Interviewer: How does a nanobody grip a mostly helical site where oily side chains lie among charged ones, next to a largely polar loop? That is the problem posed by this J domain-containing protein from a Verrucomicrobiae bacterium.

The target sequence, possibly one domain of the protein: MEAKGQETFDAFVVLDLDRRLDRPDEEIEAAWQKLSRESHPDAEGGDAEKSADANRARSILLSPAGRLRHWLTLHGVEVPRQNAIDSDLMTRFTEVGAALANADDVLKRRAAANSALGRALLAEPAFAAQQSIQQLLGQLQRERLAVTGQFSTFDAAAHKGEFAAAIAALHRLGFLEKWESQCRERLLAFLTES

The starting nanobody: QVQLQESGGGVVGPGGSLRLACAFSGRTDDIFLIAWFRQTPGEERDFVAAIFWDNDITSYGDFVEGRFTITRDNAKNTVNLQMNFLKPEDTADYYCAAFTEDSSGNQYLYWGQGTQVTVSS

The two are predicted to dock like this:
Amino acid sequence: MEAKGQETFDAFVVLDLDRRLDRPDEEIEAAWQKLSRESHPDAEGGDAEKSADANRARSILLSPAGRLRHWLTLHGVEVPRQNAIDSDLMTRFTEVGAALANADDVLKRRAAANSALGRALLAEPAFAAQQSIQQLLGQLQRERLAVTGQFSTFDAAAHKGEFAAAIAALHRLGFLEKWESQCRERLLAFLTES
Amino acid sequence: QVQLQESGGGVVGPGGSLRLACAFSGRTDDIFLIAWFRQTPGEERDFVAAIFWDNDITSYGDFVEGRFTITRDNAKNTVNLQMNFLKPEDTADYYCAAFTEDSSGNQYLYWGQGTQVTVSS
Repeated sequence: MEAKGQETFDAFVVLDLDRRLDRPDEEIEAAWQKLSRESHPDAEGGDAEKSADANRARSILLSPAGRLRHWLTLHGVEVPRQNAIDSDLMTRFTEVGAALANADDVLKRRAAANSALGRALLAEPAFAAQQSIQQLLGQLQRERLAVTGQFSTFDAAAHKGEFAAAIAALHRLGFLEKWESQCRERLLAFLTES
Repeated sequence: QVQLQESGGGVVGPGGSLRLACAFSGRTDDIFLIAWFRQTPGEERDFVAAIFWDNDITSYGDFVEGRFTITRDNAKNTVNLQMNFLKPEDTADYYCAAFTEDSSGNQYLYWGQGTQVTVSS
């Protein structure tokens, strides 16, 4: 959390972009590529600090949660650590928890299996666990895209000084991104353990 | 690991009250939220109430309609659910759940064994 920021890092300014949430990732990539090429330490007139700033700005703005948090910070909005959580998000949390627990159980049993028969008996549970995680990951990704689909609405609301919806969206993105990461970790574990 | 044990369930008439308790132990430093859910046979678990660990902010399922209150007792390591004006449709198994986040940002969900609430008409 930056103090009362008289000078704050502004990723939008670094990339010569207007302060707007609603833009495609391709715009951010193009701005970064242009600036990075011009400021590269090995280039004529390059600047290592500008190159590092460009990389940091890209990293912030390509993350939906990172972009939204940064944008809120630039508007001087203080984001609470925890916020009220609605029923659908709680329901999603239980679905994720169950899928991850089942995957972990199967992975543990597979790691303990000492025979070809033992491993063969786990093939169907392992396939089912992977399919469940993959389906859930797809649902989480769609929900994240639904949140980023609201970015134009948040941009418009900022003109009225209204940030409650954006704050709620940030907390939701935080859970979705963490759950997606955990789902991907389990899928990788199934692929790398034999 | 977090262990959870519910208590306080029972049989009550319509309009009655029950107080459920969720005792938690083990590695409790990572808890960020404790919640109650309920489940009837053949149904998915429904969210009842939650309390955030850092600031005691609470949330309730729509069907609660102000009838239930979730509170935290740090001295006893318990979270309580005061249930008033109970209706037959509140009959269910009630579960507490602990939501944790470790230092790497990984989140985990732990369940208790459940306690039965029956509201006989």

Designer: Every structure and binding outcome here is a computed prediction, not a measurement. Numbering runs sequentially along each chain, without an antibody scheme. Initially, the binder's Phe32, Leu33, Phe37, Phe47 and Phe99 cover the target's Met90, Phe93 and Thr94. CDR2 lies along the target loop from Gln82 to Ile85, and CDR3 reaches the helix bearing Lys178. Each design is compared with the baseline, the best so far.

Interviewer: What happens with Phe52Leu + Asn55Ser + Phe99Tyr in the binder?

Designer: It is predicted to bind far more weakly, with no reliable placement. Phe52 had lain along the target loop, and Phe99 against the target's Met90 and Phe93. Losing one ring or adding a hydroxyl to the other could hurt, but the replacements cannot be separated.

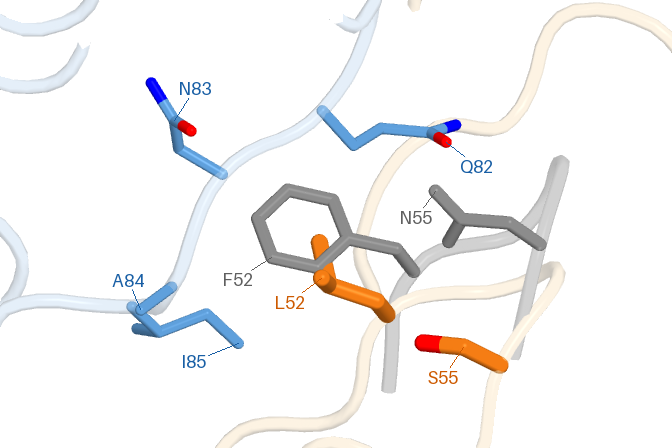
Phe52Leu and Asn55Ser by target Gln82 to Ile85, with old side chains gray, new ones orange and target residues blue. Here and below, any dashes link polar atoms that lie close in one sampled model; the description keeps to bonds found in a majority of the models.

Interviewer: And Asn55Ser alone?

Designer: That is predicted to boost binding and becomes the baseline. In CDR2, asparagine only grazed the target's Gln82, whereas serine hydrogen-bonds to it. Neighboring contacts also shift, so the benefit may include a better fit along the loop.

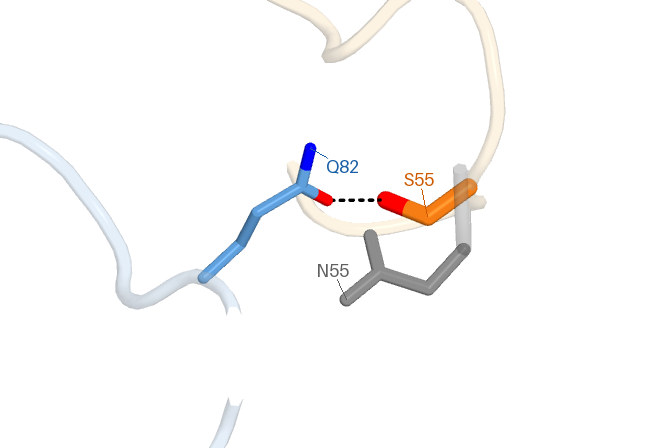
Asn55Ser beside target Gln82.

Interviewer: What about Asn106Phe, in CDR3?

Designer: Predicted binding is about the same, so it is not kept. The ring retains asparagine's contact with the target's Gln182 and adds Glu185, but these polar partners probably offer it little.

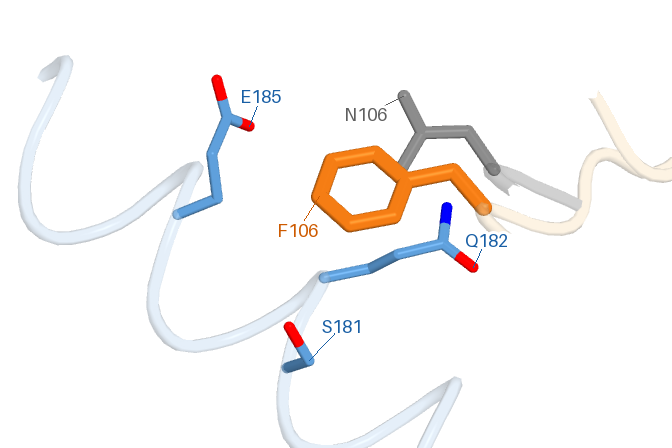
Asn106Phe with target Ser181, Gln182 and Glu185.

Interviewer: And Asn106Arg?

Designer: This design is predicted to bind more tightly and is the new baseline. Arginine trades the contact with the target's Gln182 for a salt bridge to Glu185. That pairing apparently outweighs having the target's positive Arg186 nearby.

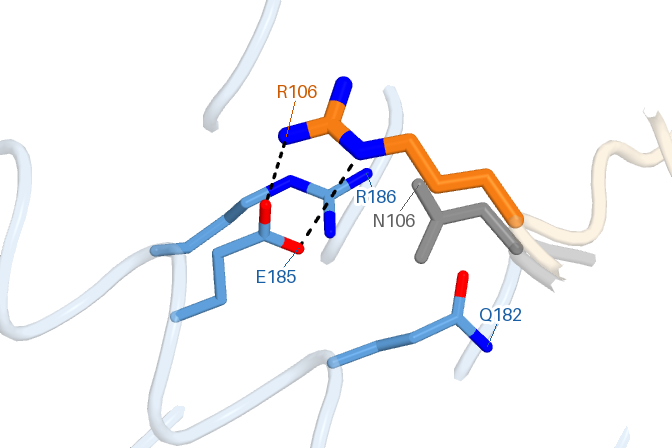
Asn106Arg with target Gln182, Glu185 and Arg186.

Interviewer: What does Phe32Lys do in CDR1?

Designer: It is predicted to diminish binding sharply, leaving the complex unsettled. The original ring rested against the target's Phe93 and Phe175, an aromatic surface likely ill suited to a charged lysine.

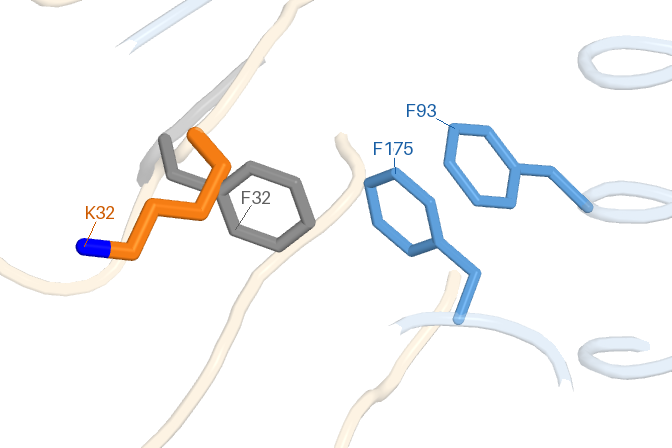
Phe32Lys near target Phe93 and Phe175.

Interviewer: How does Asp56Gly fare?

Designer: It is predicted to bind more weakly and is dropped. Neither residue at this CDR2 position touches the target consistently, so contacts don't explain the loss.

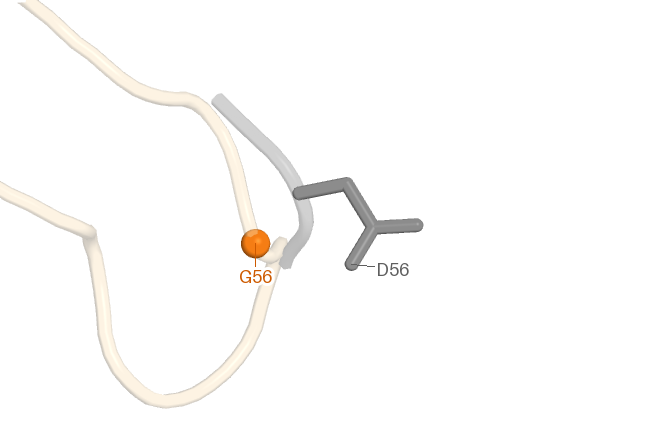
Asp56Gly, with no target residue close enough to draw.

Interviewer: And Asp56Gly + Ile57Val + Thr58Pro?

Designer: Together they are predicted to boost binding, and all three enter the baseline. Gly56 stays clear of the target, Val57 touches its Gln82 and Ala84 more lightly than isoleucine did, and Pro58 skims Ala84 as threonine did.

The gains lie elsewhere: binder Leu33 meets target Phe93, Ser59 nestles against target Ile85, and the Gly105 backbone hydrogen-bonds to target Lys178. Glycine and proline may reshape CDR2 and reseat the binder, though no single replacement can be credited.

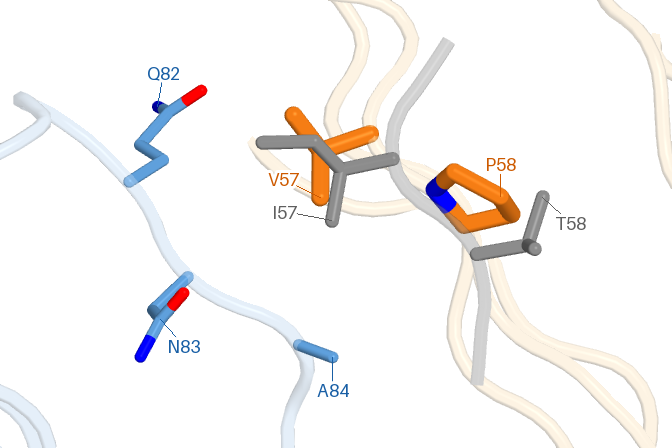
Ile57Val and Thr58Pro near target Gln82, Asn83 and Ala84.

Interviewer: What comes of Phe52Tyr?

Designer: Binding is predicted to be much weaker. In this baseline, Phe52 touches the target's Gln82, Ile85 and Phe175. Tyrosine gains a hydrogen bond to the target's Asn83 backbone but loses Phe175, and the salt bridge from binder Asp54 to target Arg81 disappears. The hydroxyl may pull the ring out of position.

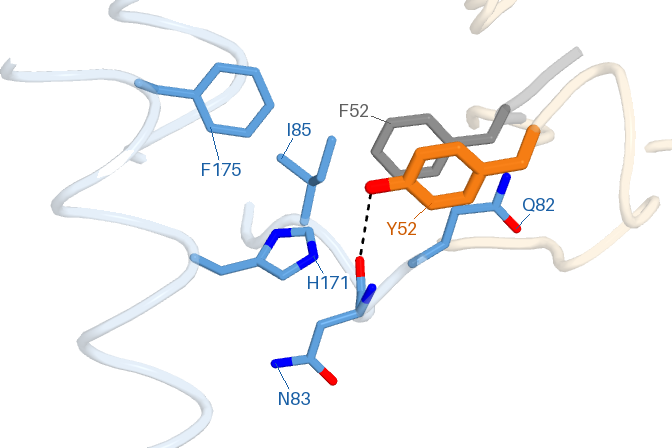
Phe52Tyr among target Gln82, Asn83, Ile85, His171 and Phe175.

Interviewer: And Ser59Thr?

Designer: It is predicted to diminish binding greatly. Threonine preserves serine's hydrogen bond to the target's Ile85 backbone, but loses the close packing there, and binder Gly105 releases target Lys178. There may be no room for the extra methyl group.

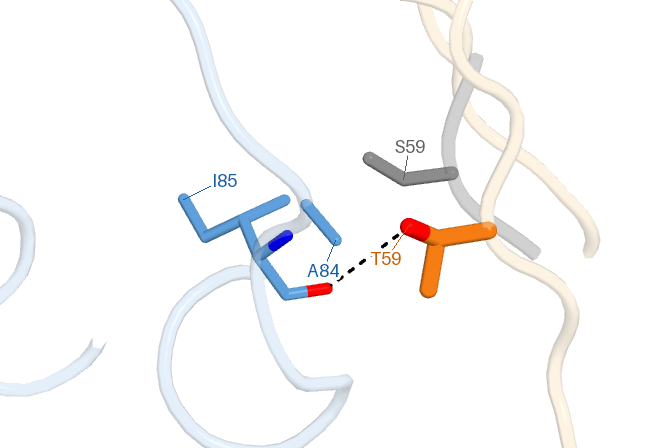
Ser59Thr beside target Ala84 and Ile85.

Interviewer: Where does Ser55Asp leave things?

Designer: Predicted binding hardly changes, and serine stays. Aspartate touches the target's Gln82 without the hydrogen bond, while binder Val57 moves against that same residue. The bond itself therefore seems replaceable.

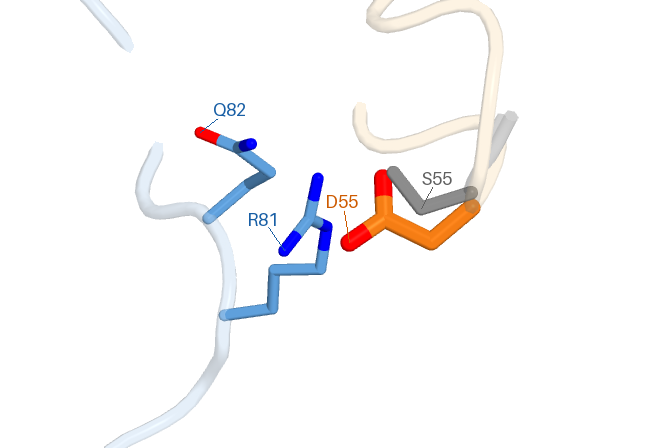
Ser55Asp near target Arg81 and Gln82.

Interviewer: What about Phe52Trp + Asp54Thr + Ser59Asp?

Designer: That design is predicted to bind far more weakly, without a dependable binding mode. It enlarges the ring at 52, removes the charge paired with target Arg81, and puts an acid where serine met the target's Ile85 backbone. Any of these could be responsible.

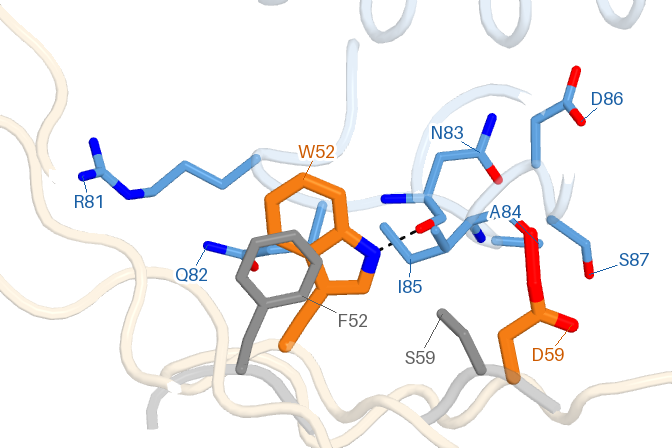
Phe52Trp and Ser59Asp along the target stretch from Arg81 to Ser87.

Interviewer: And Phe32Leu + Phe99Gln + Arg106Ser?

Designer: The combination is predicted to diminish binding severely, and its position on the target is uncertain. It removes two rings that touched the target's Phe93, along with the arginine paired with Glu185. Their individual costs are unknown.

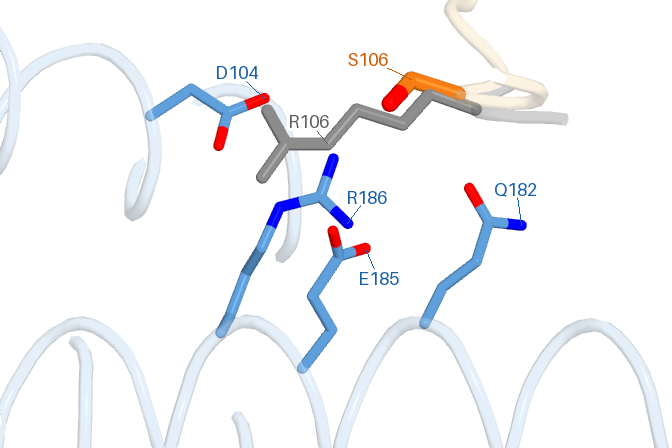
Arg106Ser, laid onto the earlier design's pose, near target Asp104, Gln182, Glu185 and Arg186.

Interviewer: How about Phe32Tyr?

Designer: It is predicted to bind about as well, so the baseline stands. Tyrosine leans on the target's Phe93 just as phenylalanine does. Taken with the lysine result, this suggests the position favors a ring and tolerates a hydroxyl.

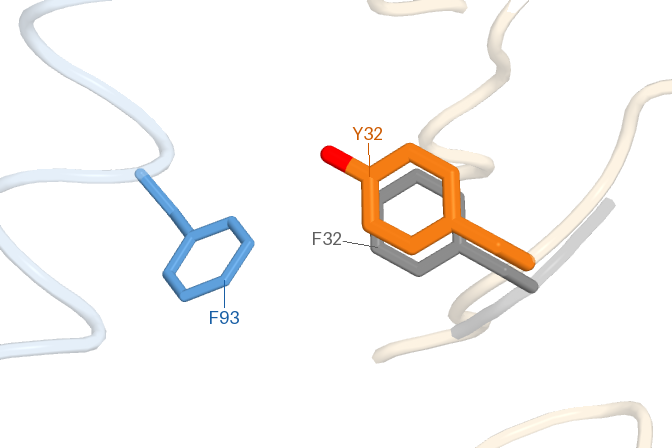
Phe32Tyr beside target Phe93.

Interviewer: What does Phe52His give?

Designer: Binding is predicted to be weaker, though the loss is smaller than with tyrosine. Histidine likewise keeps the target's Gln82 and Ile85, bonds to the Asn83 backbone and loses Phe175. In both cases, a polar bond seems poor compensation for that aromatic contact.

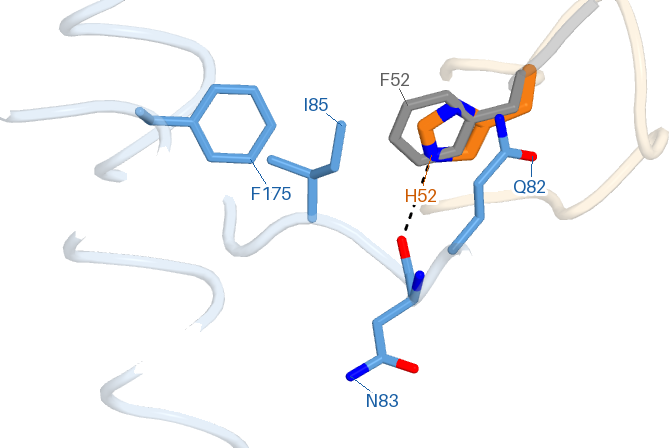
Phe52His with target Gln82, Asn83, Ile85 and Phe175.

Interviewer: And Arg106Asn?

Designer: Restoring asparagine is predicted to diminish binding. It returns to the target's Gln182, the Glu185 salt bridge goes, and binder Gly105 and Gln107 lose contact with target Lys178. Arginine may help anchor this whole stretch of CDR3.

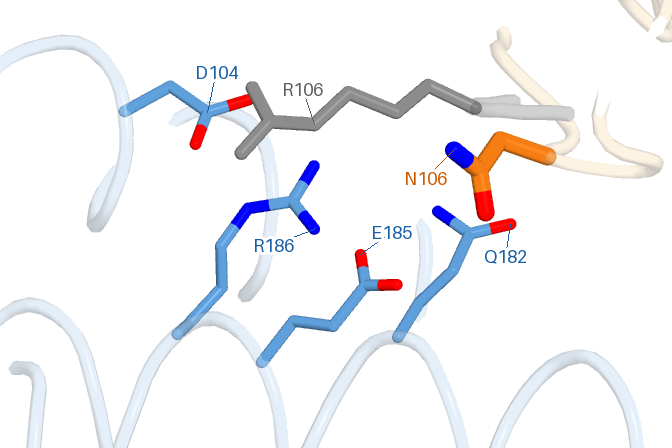
Arg106Asn near target Asp104, Gln182, Glu185 and Arg186.

Interviewer: What happens with Ser59Pro?

Designer: It is predicted to bind much more weakly, with no credible docked arrangement. Proline cannot donate serine's hydrogen bond to the target's Ile85 backbone, and, like threonine, it probably crowds the spot.

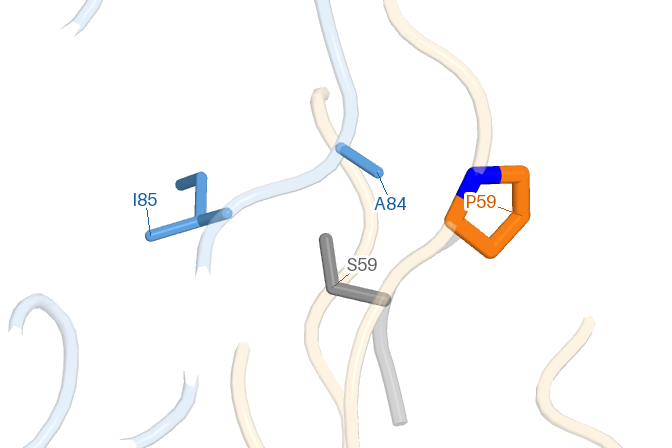
Ser59Pro, laid onto the earlier design's pose, beside target Ala84 and Ile85.

Interviewer: And Ala35Tyr + Ser55Arg + Gly105Asp?

Designer: These are predicted to diminish binding heavily, and no trustworthy complex emerges. Ala35 brushed the target's Met90, Ser55 bonded to its Gln82, and Gly105 to its Lys178. All three grow, so crowding is plausible, but I cannot say where.

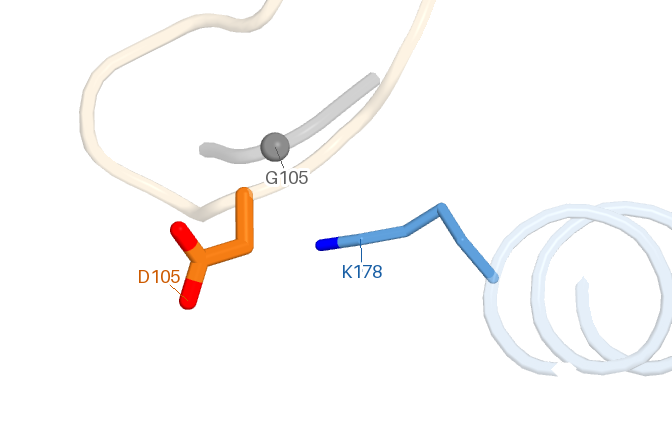
Gly105Asp near target Lys178.

Interviewer: What about Leu109Thr, in CDR3?

Designer: Predicted binding is essentially unchanged, and leucine stays. It lies against the target's Gly97, which the shorter threonine scarcely reaches, so that contact appears to contribute little.

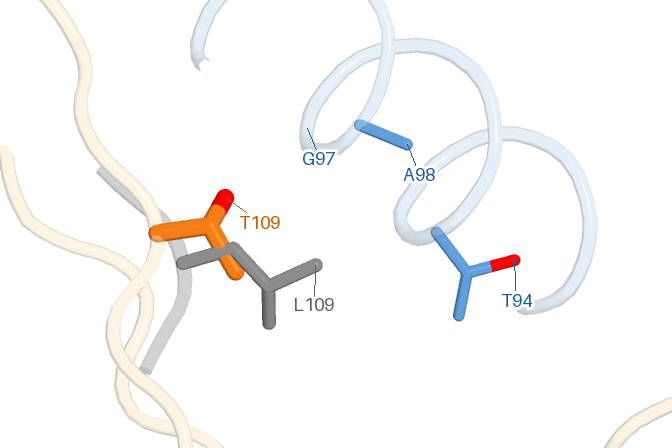
Leu109Thr near target Thr94, Gly97 and Ala98.

Interviewer: Which design is best overall?

Designer: The one carrying Asn55Ser + Asp56Gly + Ile57Val + Thr58Pro + Asn106Arg. It is predicted to bind far more tightly than the start, with a confidently modelled interface.

Its sequence: QVQLQESGGGVVGPGGSLRLACAFSGRTDDIFLIAWFRQTPGEERDFVAAIFWDSGVPSYGDFVEGRFTITRDNAKNTVNLQMNFLKPEDTADYYCAAFTEDSSGRQYLYWGQGTQVTVSS

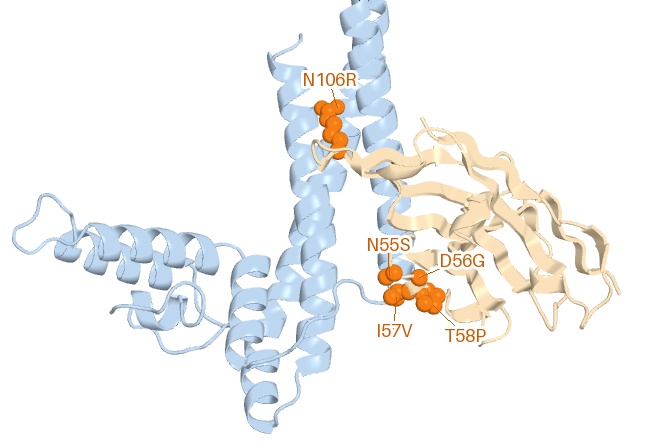
The whole final complex, with the target pale blue, the binder pale orange and side chains differing from the start as orange spheres.

Interviewer: So what does this target want from a binder?

Designer: The predictions favor a hydrophobic cover over the target's Met90, Phe93 and Thr94, supplied by binder Leu33, Phe37, Phe47, Phe99 and Trp111, with phenylalanine or tyrosine at 32.

Along the target loop, they favor phenylalanine at 52, spanning target Ile85 and Phe175, and a small serine at 59 bonded to the Ile85 backbone. Serine or aspartate suits 55, and Gly56, Val57 and Pro58 are favored as a set.

Charges pair around this core: binder Arg106 with target Glu185, Glu101 with Lys178, and Asp54 with Arg81, while binder Gln107 hydrogen-bonds to target Trp179 and Gln182. Of these, only position 106 is varied alone.

The predictions argue against lysine at 32, polar rings at 52, threonine or proline at 59, glycine at 56 by itself, and giving up the arginine at 106.